Client: The target is 2,3-diphosphoglycerate-dependent phosphoglycerate mutase from Sphingomonadaceae.

Target sequence: MIDMNDTEQHLKARERWPSVLWLIRHGQSAGNVARDMAMAAGDLRIALDHRDVDVPLSGLGREQARALGHWFASGEEGGRPEIVLASPYARAVQTAELFREAGGCSPALRICVDERLREKEFGILDGLTTLGIREFQPEQADFRKVLGKFYHRPPGGESWVDVIFRLRALLDTVSLHYAGKRVMIVAHQVVVLCLRYIIEHMTEADILAIDREGDIANCAITQYRLERGGPGDGELVLERFNVVAPMIREGTPATREPDQMVAARG

Starting nanobody, numbered sequentially: QVQLQESGGGLVQPGGSLRLSCAASGSISSFIDMGWYRQPPGKQREWVATIFNFGAIEYADSVKGRFAISRDNAKNTVYLQMNDLKPEDTAVYYCNASRGRSESWGQGTQVTVSS

Predicted complex (target, then binder):
């Protein structure tokens, strides 16, 4: 007679996670370009009239997304995603759409928009450069020194902990509905880092050390594969981080500009 | 809704110059970016240059130093000055404009660089 507890645990362990999980940072956006221009000029504000959610890919960002699609179509990743989850932000949706088209994926492949994948919200710091924050919001700059990048929550915005909280809920959804599938997530730099934090069971110090090493390139691939066996049966294991091979192969420039609202590294 | 029309293509010898124009049926000041793409014979369309409404300009490595993009808001026109043309620049050139999530494309103009 089958023990119902044993059957449930076998099913959950066997079906808990995607077989492959790809995390993609969106292609270069107009916001990335505007931020870099503002920082280089010493400006206090980023000169961009659009809500961050509506900021589109740049021309180069569209080419990066197409290069990503061509890379998957060539078979280099061993298969195409069966499920694509995307941030609702225009640049992420556009990246996913261009990937689907260039990758030769079925037009019926759904790009599932999920608000839990949205960029870290910056509240009253939105649209300010590092210098603008010190000029217009000096108390927040001081709080960030005290609390650190991980815990500081600007008014109207989020800390990394807030992002981690909503991403744990996102991963629960993935484990309930997409086990055994090949899943791609198209989102933002902080989202990729916070997913690494969760999946790899990191500490604050661990993920901030990775963040200090450099920015995630636009359209870069971070890949996990489901591994079984041993005490950690049924867990996602990182195979590659921040890979720009698709852009390199096509001769498309790789870019690493921080998102408009994520100004400072570490 | 906004229509884009390219002009200025043609046949030119290697080392020559052409100036492409992209006339918009309405104001271009509200587009976040406008740019040029090209499709060489038998190849996929590739990005050439972008000009942003905040003043930044970007070029593909293959054209940097030879091509110059500019815009004239009063004439609702974007230009691509192409100098030192090479046979590899042979393509249909398309104008593109982006406003948030929507974008517009022109119908293209042929540029042929041959001896």
């Amino acid at each position: 007679m089958i023990d119902m507890n044993d059957t449930e645990q076998h099913l959950k362990a066997r079906e808990r996670w995607p077989s492959v999980l790809w995390l993609i940072r969106h292609g270069q956006s107009a916001g990335n370009v505007a931020r870099d221009m503002a920082m280089a000029a010493g400006d206090l504000r980023i000169a961009l009239d659009h809500r961050d959610v509506d900021v589109p890919l740049s021309g180069l960002g569209r080419e990066q997304a197409r290069a990503l699609g061509h890379w998957f179509a060539s078979g280099e990743e061993g298969g195409r995603p069966e499920i694509v989850l995307a941030s609702p932000y225009a640049r992420a949706v556009q990246t996913a759409e261009l990937f689907r088209e260039a990758g030769g994926c079925s037009p019926a492949l759904r790009i599932c928009v999920d608000e839990r994948l949205r960029e870290k919200e910056f509240g009253i710091l939105d649209g300010l450069t590092t210098l603008g924050i010190r000029e217009f919001q000096p108390e927040q700059a001081d709080f960030r020194k005290v609390l650190g990048k991980f815990y500081h929550r600007p008014p109207g915005g989020e800390s990394w902990v807030d992002v981690i909280f909503r991403l744990r809920a996102l991963l629960d959804t993935v484990s309930l509905h997409y086990a055994g599938k090949r899943v791609m997530i198209v989102a933002h730099q902080v989202v990729v880092l916070c997913l690494r934090y969760i999946i790899e069971h990191m500490t604050e110090a661990d993920i901030l050390a990775i963040d200090r090493e450099g920015d995630i390139a636009n359209c870069a691939i971070t890949q996990y594969r489901l591994e079984r066996g041993g005490p950690g049966d049924g867990e996602l294991v990182l195979e590659r981080f921040n890979v720009v091979a698709p852009m390199i192969r096509e001769g498309t420039p790789a870019t690493r500009e921080p998102d408009q609202m994520v100004a400072a590294r570490g | 809704q906004v229509q884009l029309q390219e002009s200025g293509g043609g046949l030119v010898q290697p080392g020559g110059s052409l100036r492409l124009s992209c006339a918009a049926s309405g104001s271009i000041s509200s587009f976040i970016d406008m740019g040029w793409y090209r499709q060489p014979p038998g190849k996929q369309r590739e990005w050439v240059a972008t000009i942003f409404n905040f003043g930044a300009i970007e070029y593909a490595d293959s054209v940097k130093g030879r091509f110059a993009i500019s815009r004239d808001n009063a004439k609702n026109t974007v230009y691509l000055q192409m100098n030192d043309l090479k046979p590899e620049d042979t393509a249909v050139y398309y104008c593109n404009a982006s406003r948030g999530r929507s974008e517009s494309w022109g119908q293209g103009t042929q540029v042929t660089v041959s001896s």

Consultant: All structures and binding effects here are computed predictions, not laboratory measurements.

Client: In the binder's CDR2, Phe52 rests against target Ala30, Val33 and Ser58. What does Phe52Tyr do?

Consultant: By the model, this candidate is more likely to bind, and it becomes the incumbent. Tyrosine keeps an aromatic ring against target Val33 and Ser58, though the contacts don't explain the gain.

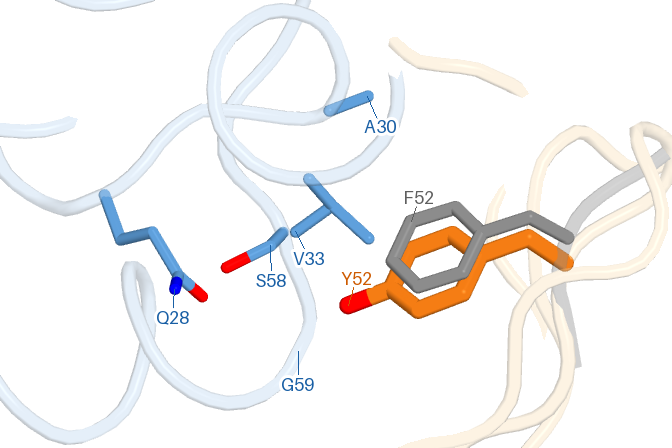
Phe52Tyr near target Ala30, Val33 and Ser58, with the old side chain gray, the new one orange and target residues blue. In every panel, a dashed line is a polar contact in that particular model; the description keeps to bonds found in a majority of the models.

Client: Thr50, also in CDR2, just grazes target Gly59. What about Thr50Leu?

Consultant: Predicted binding is about the same, so threonine stays. Leucine only brushes target Ser58 and Gly59. The pose shifts, and target Arg62 trades its salt bridge with binder Asp33 for contact with binder Tyr37, so gains and losses may cancel.

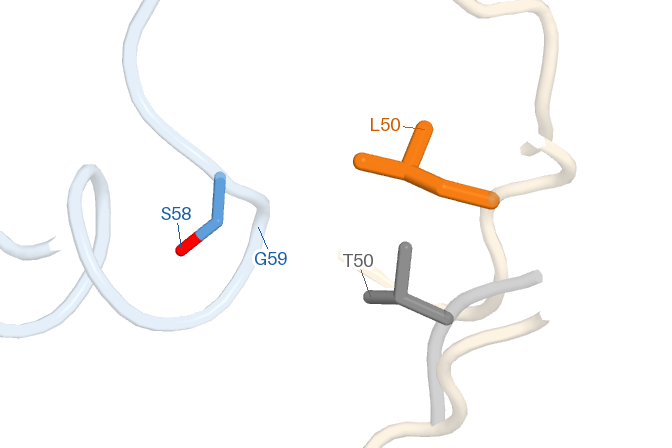
Thr50Leu beside target Ser58 and Gly59.

Client: In CDR3, Ser98 has only faint contact with target Arg62. How does Ser98Thr fare?

Consultant: The model finds it less likely to bind. Threonine meets target Pro56 and hydrogen-bonds to Arg62, but binder Asp33 loses its salt bridge and binder Tyr37 its hydrogen bond to the target's Gly59 backbone. Those losses may outweigh the additions.

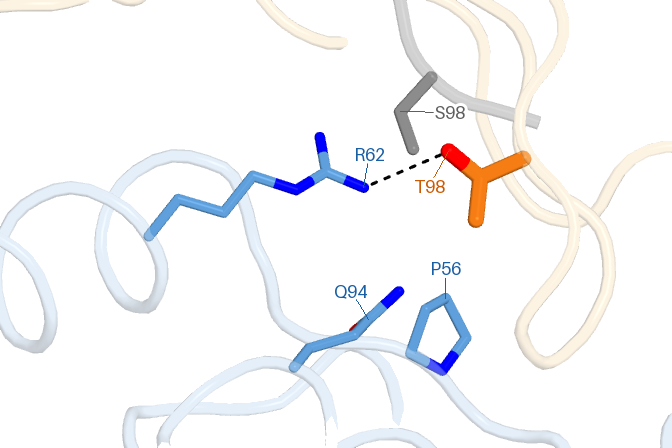
Ser98Thr with target Pro56, Arg62 and Gln94.

Client: The incumbent's Tyr52 lies against target Val33 and Ser58. And with Tyr52Thr?

Consultant: Binding becomes far less likely, by the model, which cannot place the nanobody with confidence. Threonine is probably too small to cover the surface the ring does.

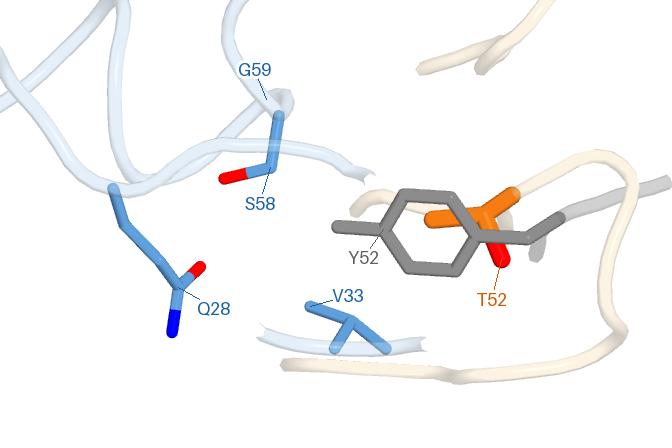
Tyr52Thr near target Val33, Ser58 and Gly59.

Client: Phe54 in CDR2 contacts target Val33, Ala34 and Leu48. What happens with Phe54Met?

Consultant: That candidate is much less likely to bind, by the model, and no reliable arrangement emerges. Methionine is also hydrophobic, so this patch seems to need a broad, rigid ring as well as a nonpolar surface.

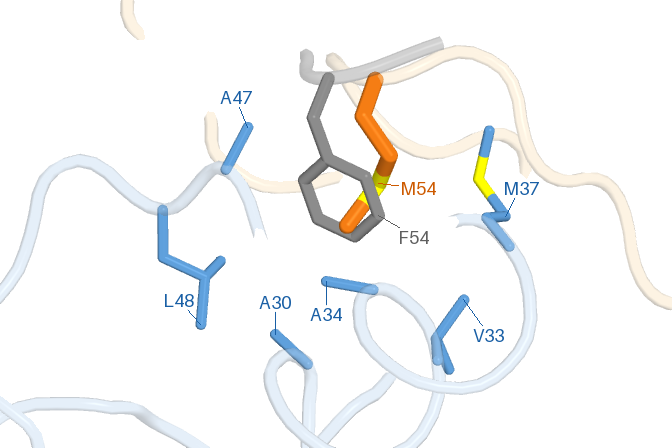
Phe54Met among target Val33, Ala34, Met37 and Leu48.

Client: Back at Ser98, at the edge of target Arg62, what about Ser98Gln?

Consultant: The model rates it more likely to bind, making it the incumbent. Glutamine lies against target Pro56 and hydrogen-bonds to Arg62, Gln94 and the Leu57 backbone, although binder Gly100 loses its bond to Gln94. Threonine also meets Pro56 and Arg62, so glutamine's longer reach may be the difference.

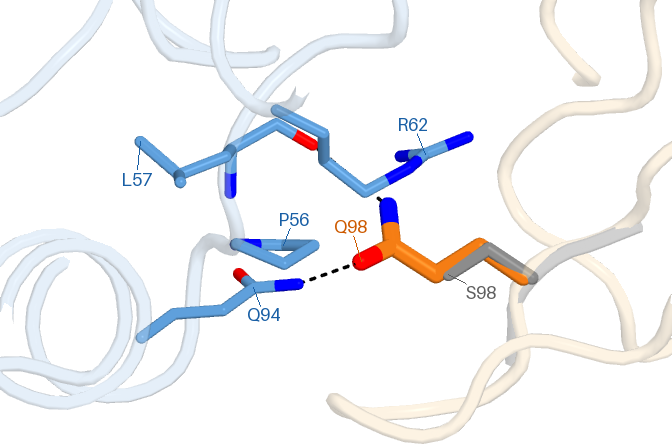
Ser98Gln with target Pro56, Leu57, Arg62 and Gln94.

Client: Gly55 in CDR2 hardly reaches target Met37. What does Gly55Val do?

Consultant: The predicted chance of binding falls sharply, with no dependable pose. The contacts give no reason, but glycine allows backbone angles that branched valine resists, and the loop carrying binder Phe54 may need them.

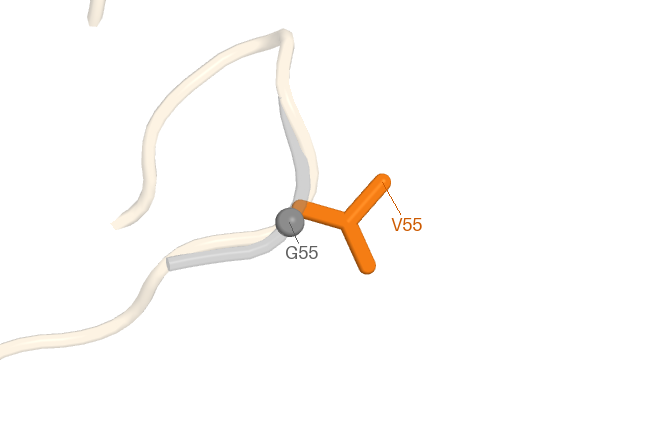
Close-up of Gly55Val, with no target residue near enough to be drawn.

Client: Tyr52 now sits against target Ala30 and Val33. How about Tyr52Gln?

Consultant: It is far less likely to bind, by the model, and its placement is uncertain. Glutamine is longer than threonine yet also fails to replace the ring, which suggests this spot wants a flat aromatic face.

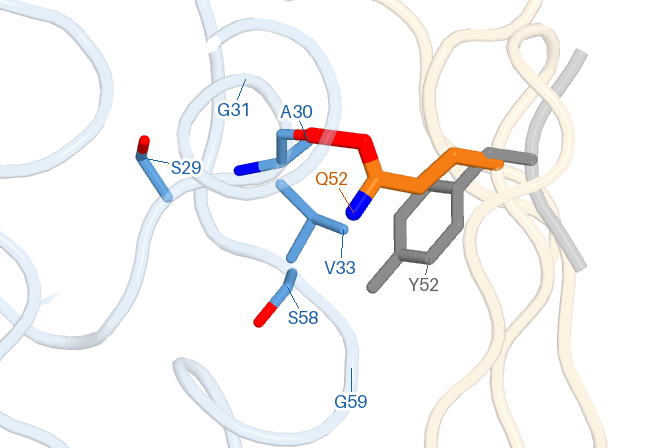
Tyr52Gln near target Ala30, Val33 and Ser58.

Client: Phe54 currently touches target Val33, Ala34, Met37 and Leu48. What comes of Phe54Lys?

Consultant: The model makes binding much less likely. Lysine forms a salt bridge with target Asp49 but gives up the hydrophobic packing, and binder Trp47 loses contact with target Gly59. A charge pair apparently cannot make up for the ring.

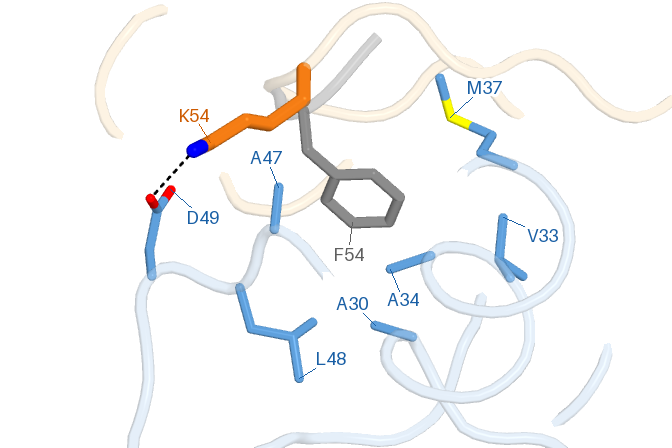
Phe54Lys with target Val33, Met37, Leu48 and Asp49.

Client: Gly100 in CDR3 skims target Pro56. And Gly100Glu?

Consultant: This candidate is less likely to bind, by the model. Glutamate hydrogen-bonds to target His50 but brings its negative charge close to target Asp54. Binder Glu103 also loses its salt bridge to target Arg62, and binder Gln98 its bond to the Leu57 backbone. Repulsion may be unsettling the loop.

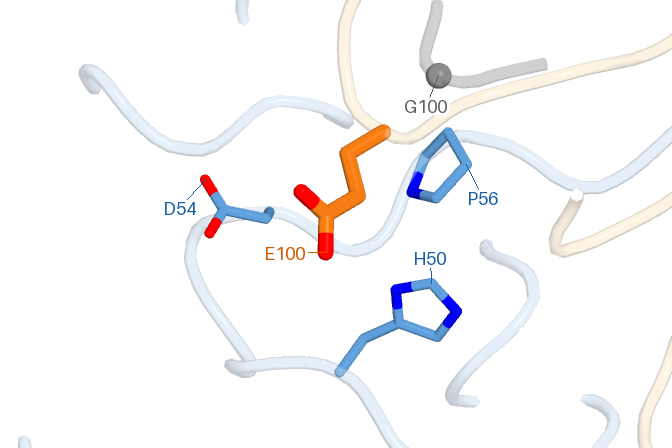
Gly100Glu beside target His50, Asp54 and Pro56.

Client: Asp33 in CDR1 only brushes target Leu57 in the incumbent. What does Asp33Gln do?

Consultant: Binding is more likely, by the model, and this becomes the incumbent. Gln33 hydrogen-bonds to the target's Leu57 backbone, while binder Gln98 releases that backbone and target Gln94. Aspartate's original salt bridge with target Arg62 is already absent, so a longer, neutral side chain that can donate a hydrogen bond probably serves better.

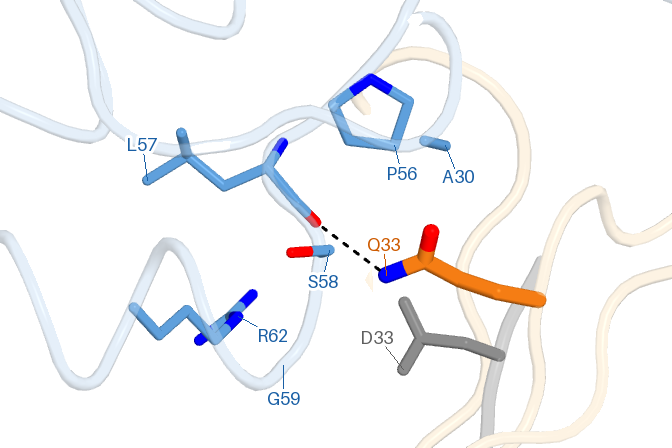
Asp33Gln near target Pro56, Leu57 and Arg62.

Client: With Gln33 bonded to the target's Leu57 backbone, what about Gln33Phe?

Consultant: By the model, it is less likely to bind than the incumbent. The ring rests on target Ala30 and Leu57 but cannot make that hydrogen bond, and binder Tyr37 comes away from target Arg62. The polar contact seems worth more than added bulk.

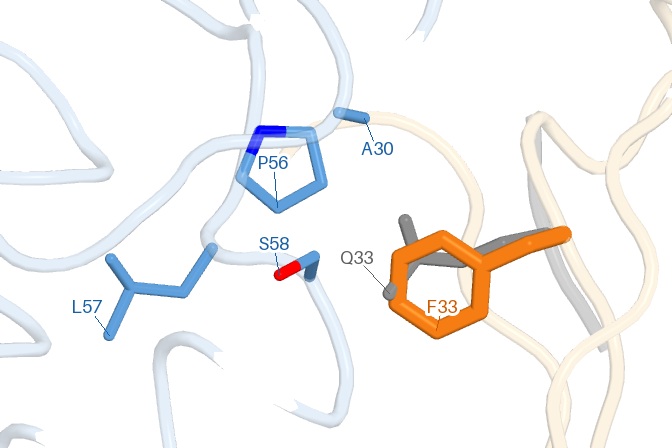
Gln33Phe with target Ala30, Pro56 and Leu57.

Client: Ile32 in CDR1 nestles against target Ala30, His50 and Pro56. How does Ile32Arg fare?

Consultant: The model judges it far less likely to bind. Arginine touches target Ala30, Leu48 and His50 and forms a salt bridge with Asp49, but it leaves Pro56, and binder Phe54 loses Leu48. The long, charged side chain probably disturbs the hydrophobic packing.

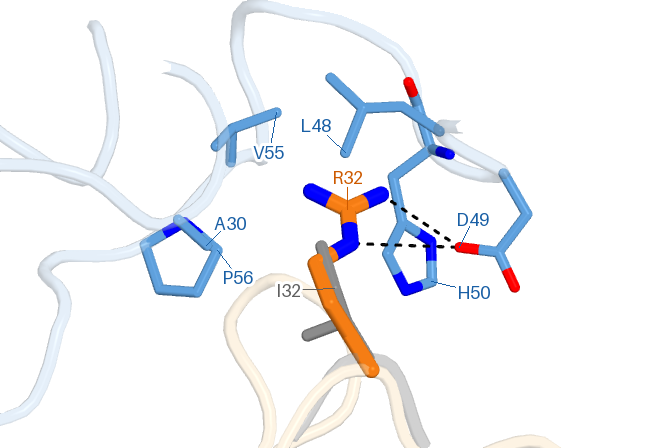
Ile32Arg among target Ala30, Leu48, Asp49, His50 and Pro56.

Client: Gln98 now contacts target Pro56 and hydrogen-bonds to Arg62. What about Gln98Trp?

Consultant: The modelled likelihood of binding is essentially unchanged, so glutamine stays. Tryptophan spreads over target Pro56, Ala90 and Gln94 and hydrogen-bonds to the Asp54 backbone, but drops the Arg62 bond. The exchange appears roughly even.

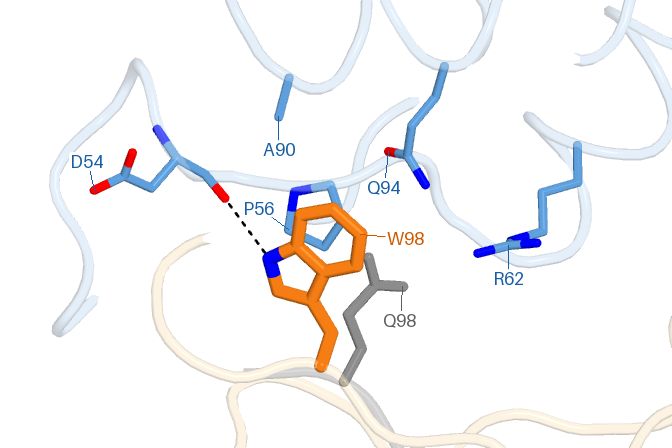
Gln98Trp with target Asp54, Pro56, Arg62, Ala90 and Gln94.

Client: Returning to Ile32, against target Ala30, His50 and Pro56, what does Ile32Ala do?

Consultant: It leaves the nanobody less likely to bind, by the model. Alanine only grazes target His50, and is presumably too short to fill the space isoleucine occupies.

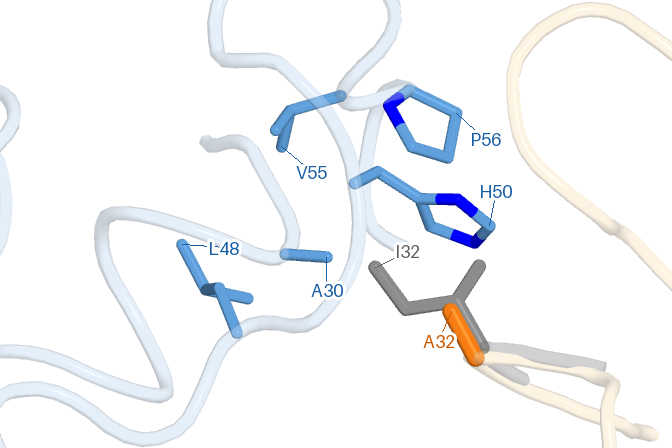
Ile32Ala near target Ala30, His50 and Pro56.

Client: Which design is best overall?

Consultant: The incumbent, carrying Phe52Tyr, Ser98Gln and Asp33Gln. By the model, it is far more likely to bind than the starting nanobody, and its interface is predicted with confidence.

Its sequence: QVQLQESGGGLVQPGGSLRLSCAASGSISSFIQMGWYRQPPGKQREWVATIYNFGAIEYADSVKGRFAISRDNAKNTVYLQMNDLKPEDTAVYYCNAQRGRSESWGQGTQVTVSS

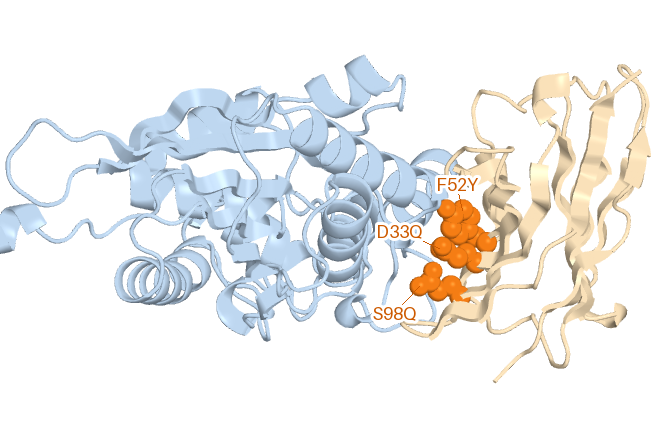
The final complex, with the target pale blue, the binder pale orange and side chains that differ from the start as orange spheres.

Client: What does this target want from a binder?

Consultant: The predictions favor aromatic rings in CDR2: Tyr52 over target Ala30 and Val33, and Phe54 in the hydrophobic patch of Val33, Ala34, Met37, Ala47 and Leu48. Binder Gly55 is best retained. In CDR1, they favor a medium-sized hydrophobic residue, Ile32, against target Ala30, His50 and Pro56, and a neutral hydrogen-bonding Gln33 at the Leu57 backbone. Position 98 in CDR3 seems to need reach, with glutamine and tryptophan doing about equally well.

Around these, binder Arg101 and Glu103 form salt bridges with target Asp54 and Arg62, respectively, and framework Tyr37, Gln44 and Trp47 meet the target helix spanning Gly59 to His70. No substitution tests those positions.

The predictions argue against removing either CDR2 ring, shrinking Ile32, putting a ring at binder position 33, placing an acid near target Asp54, or trading hydrophobic packing for a salt bridge with target Asp49.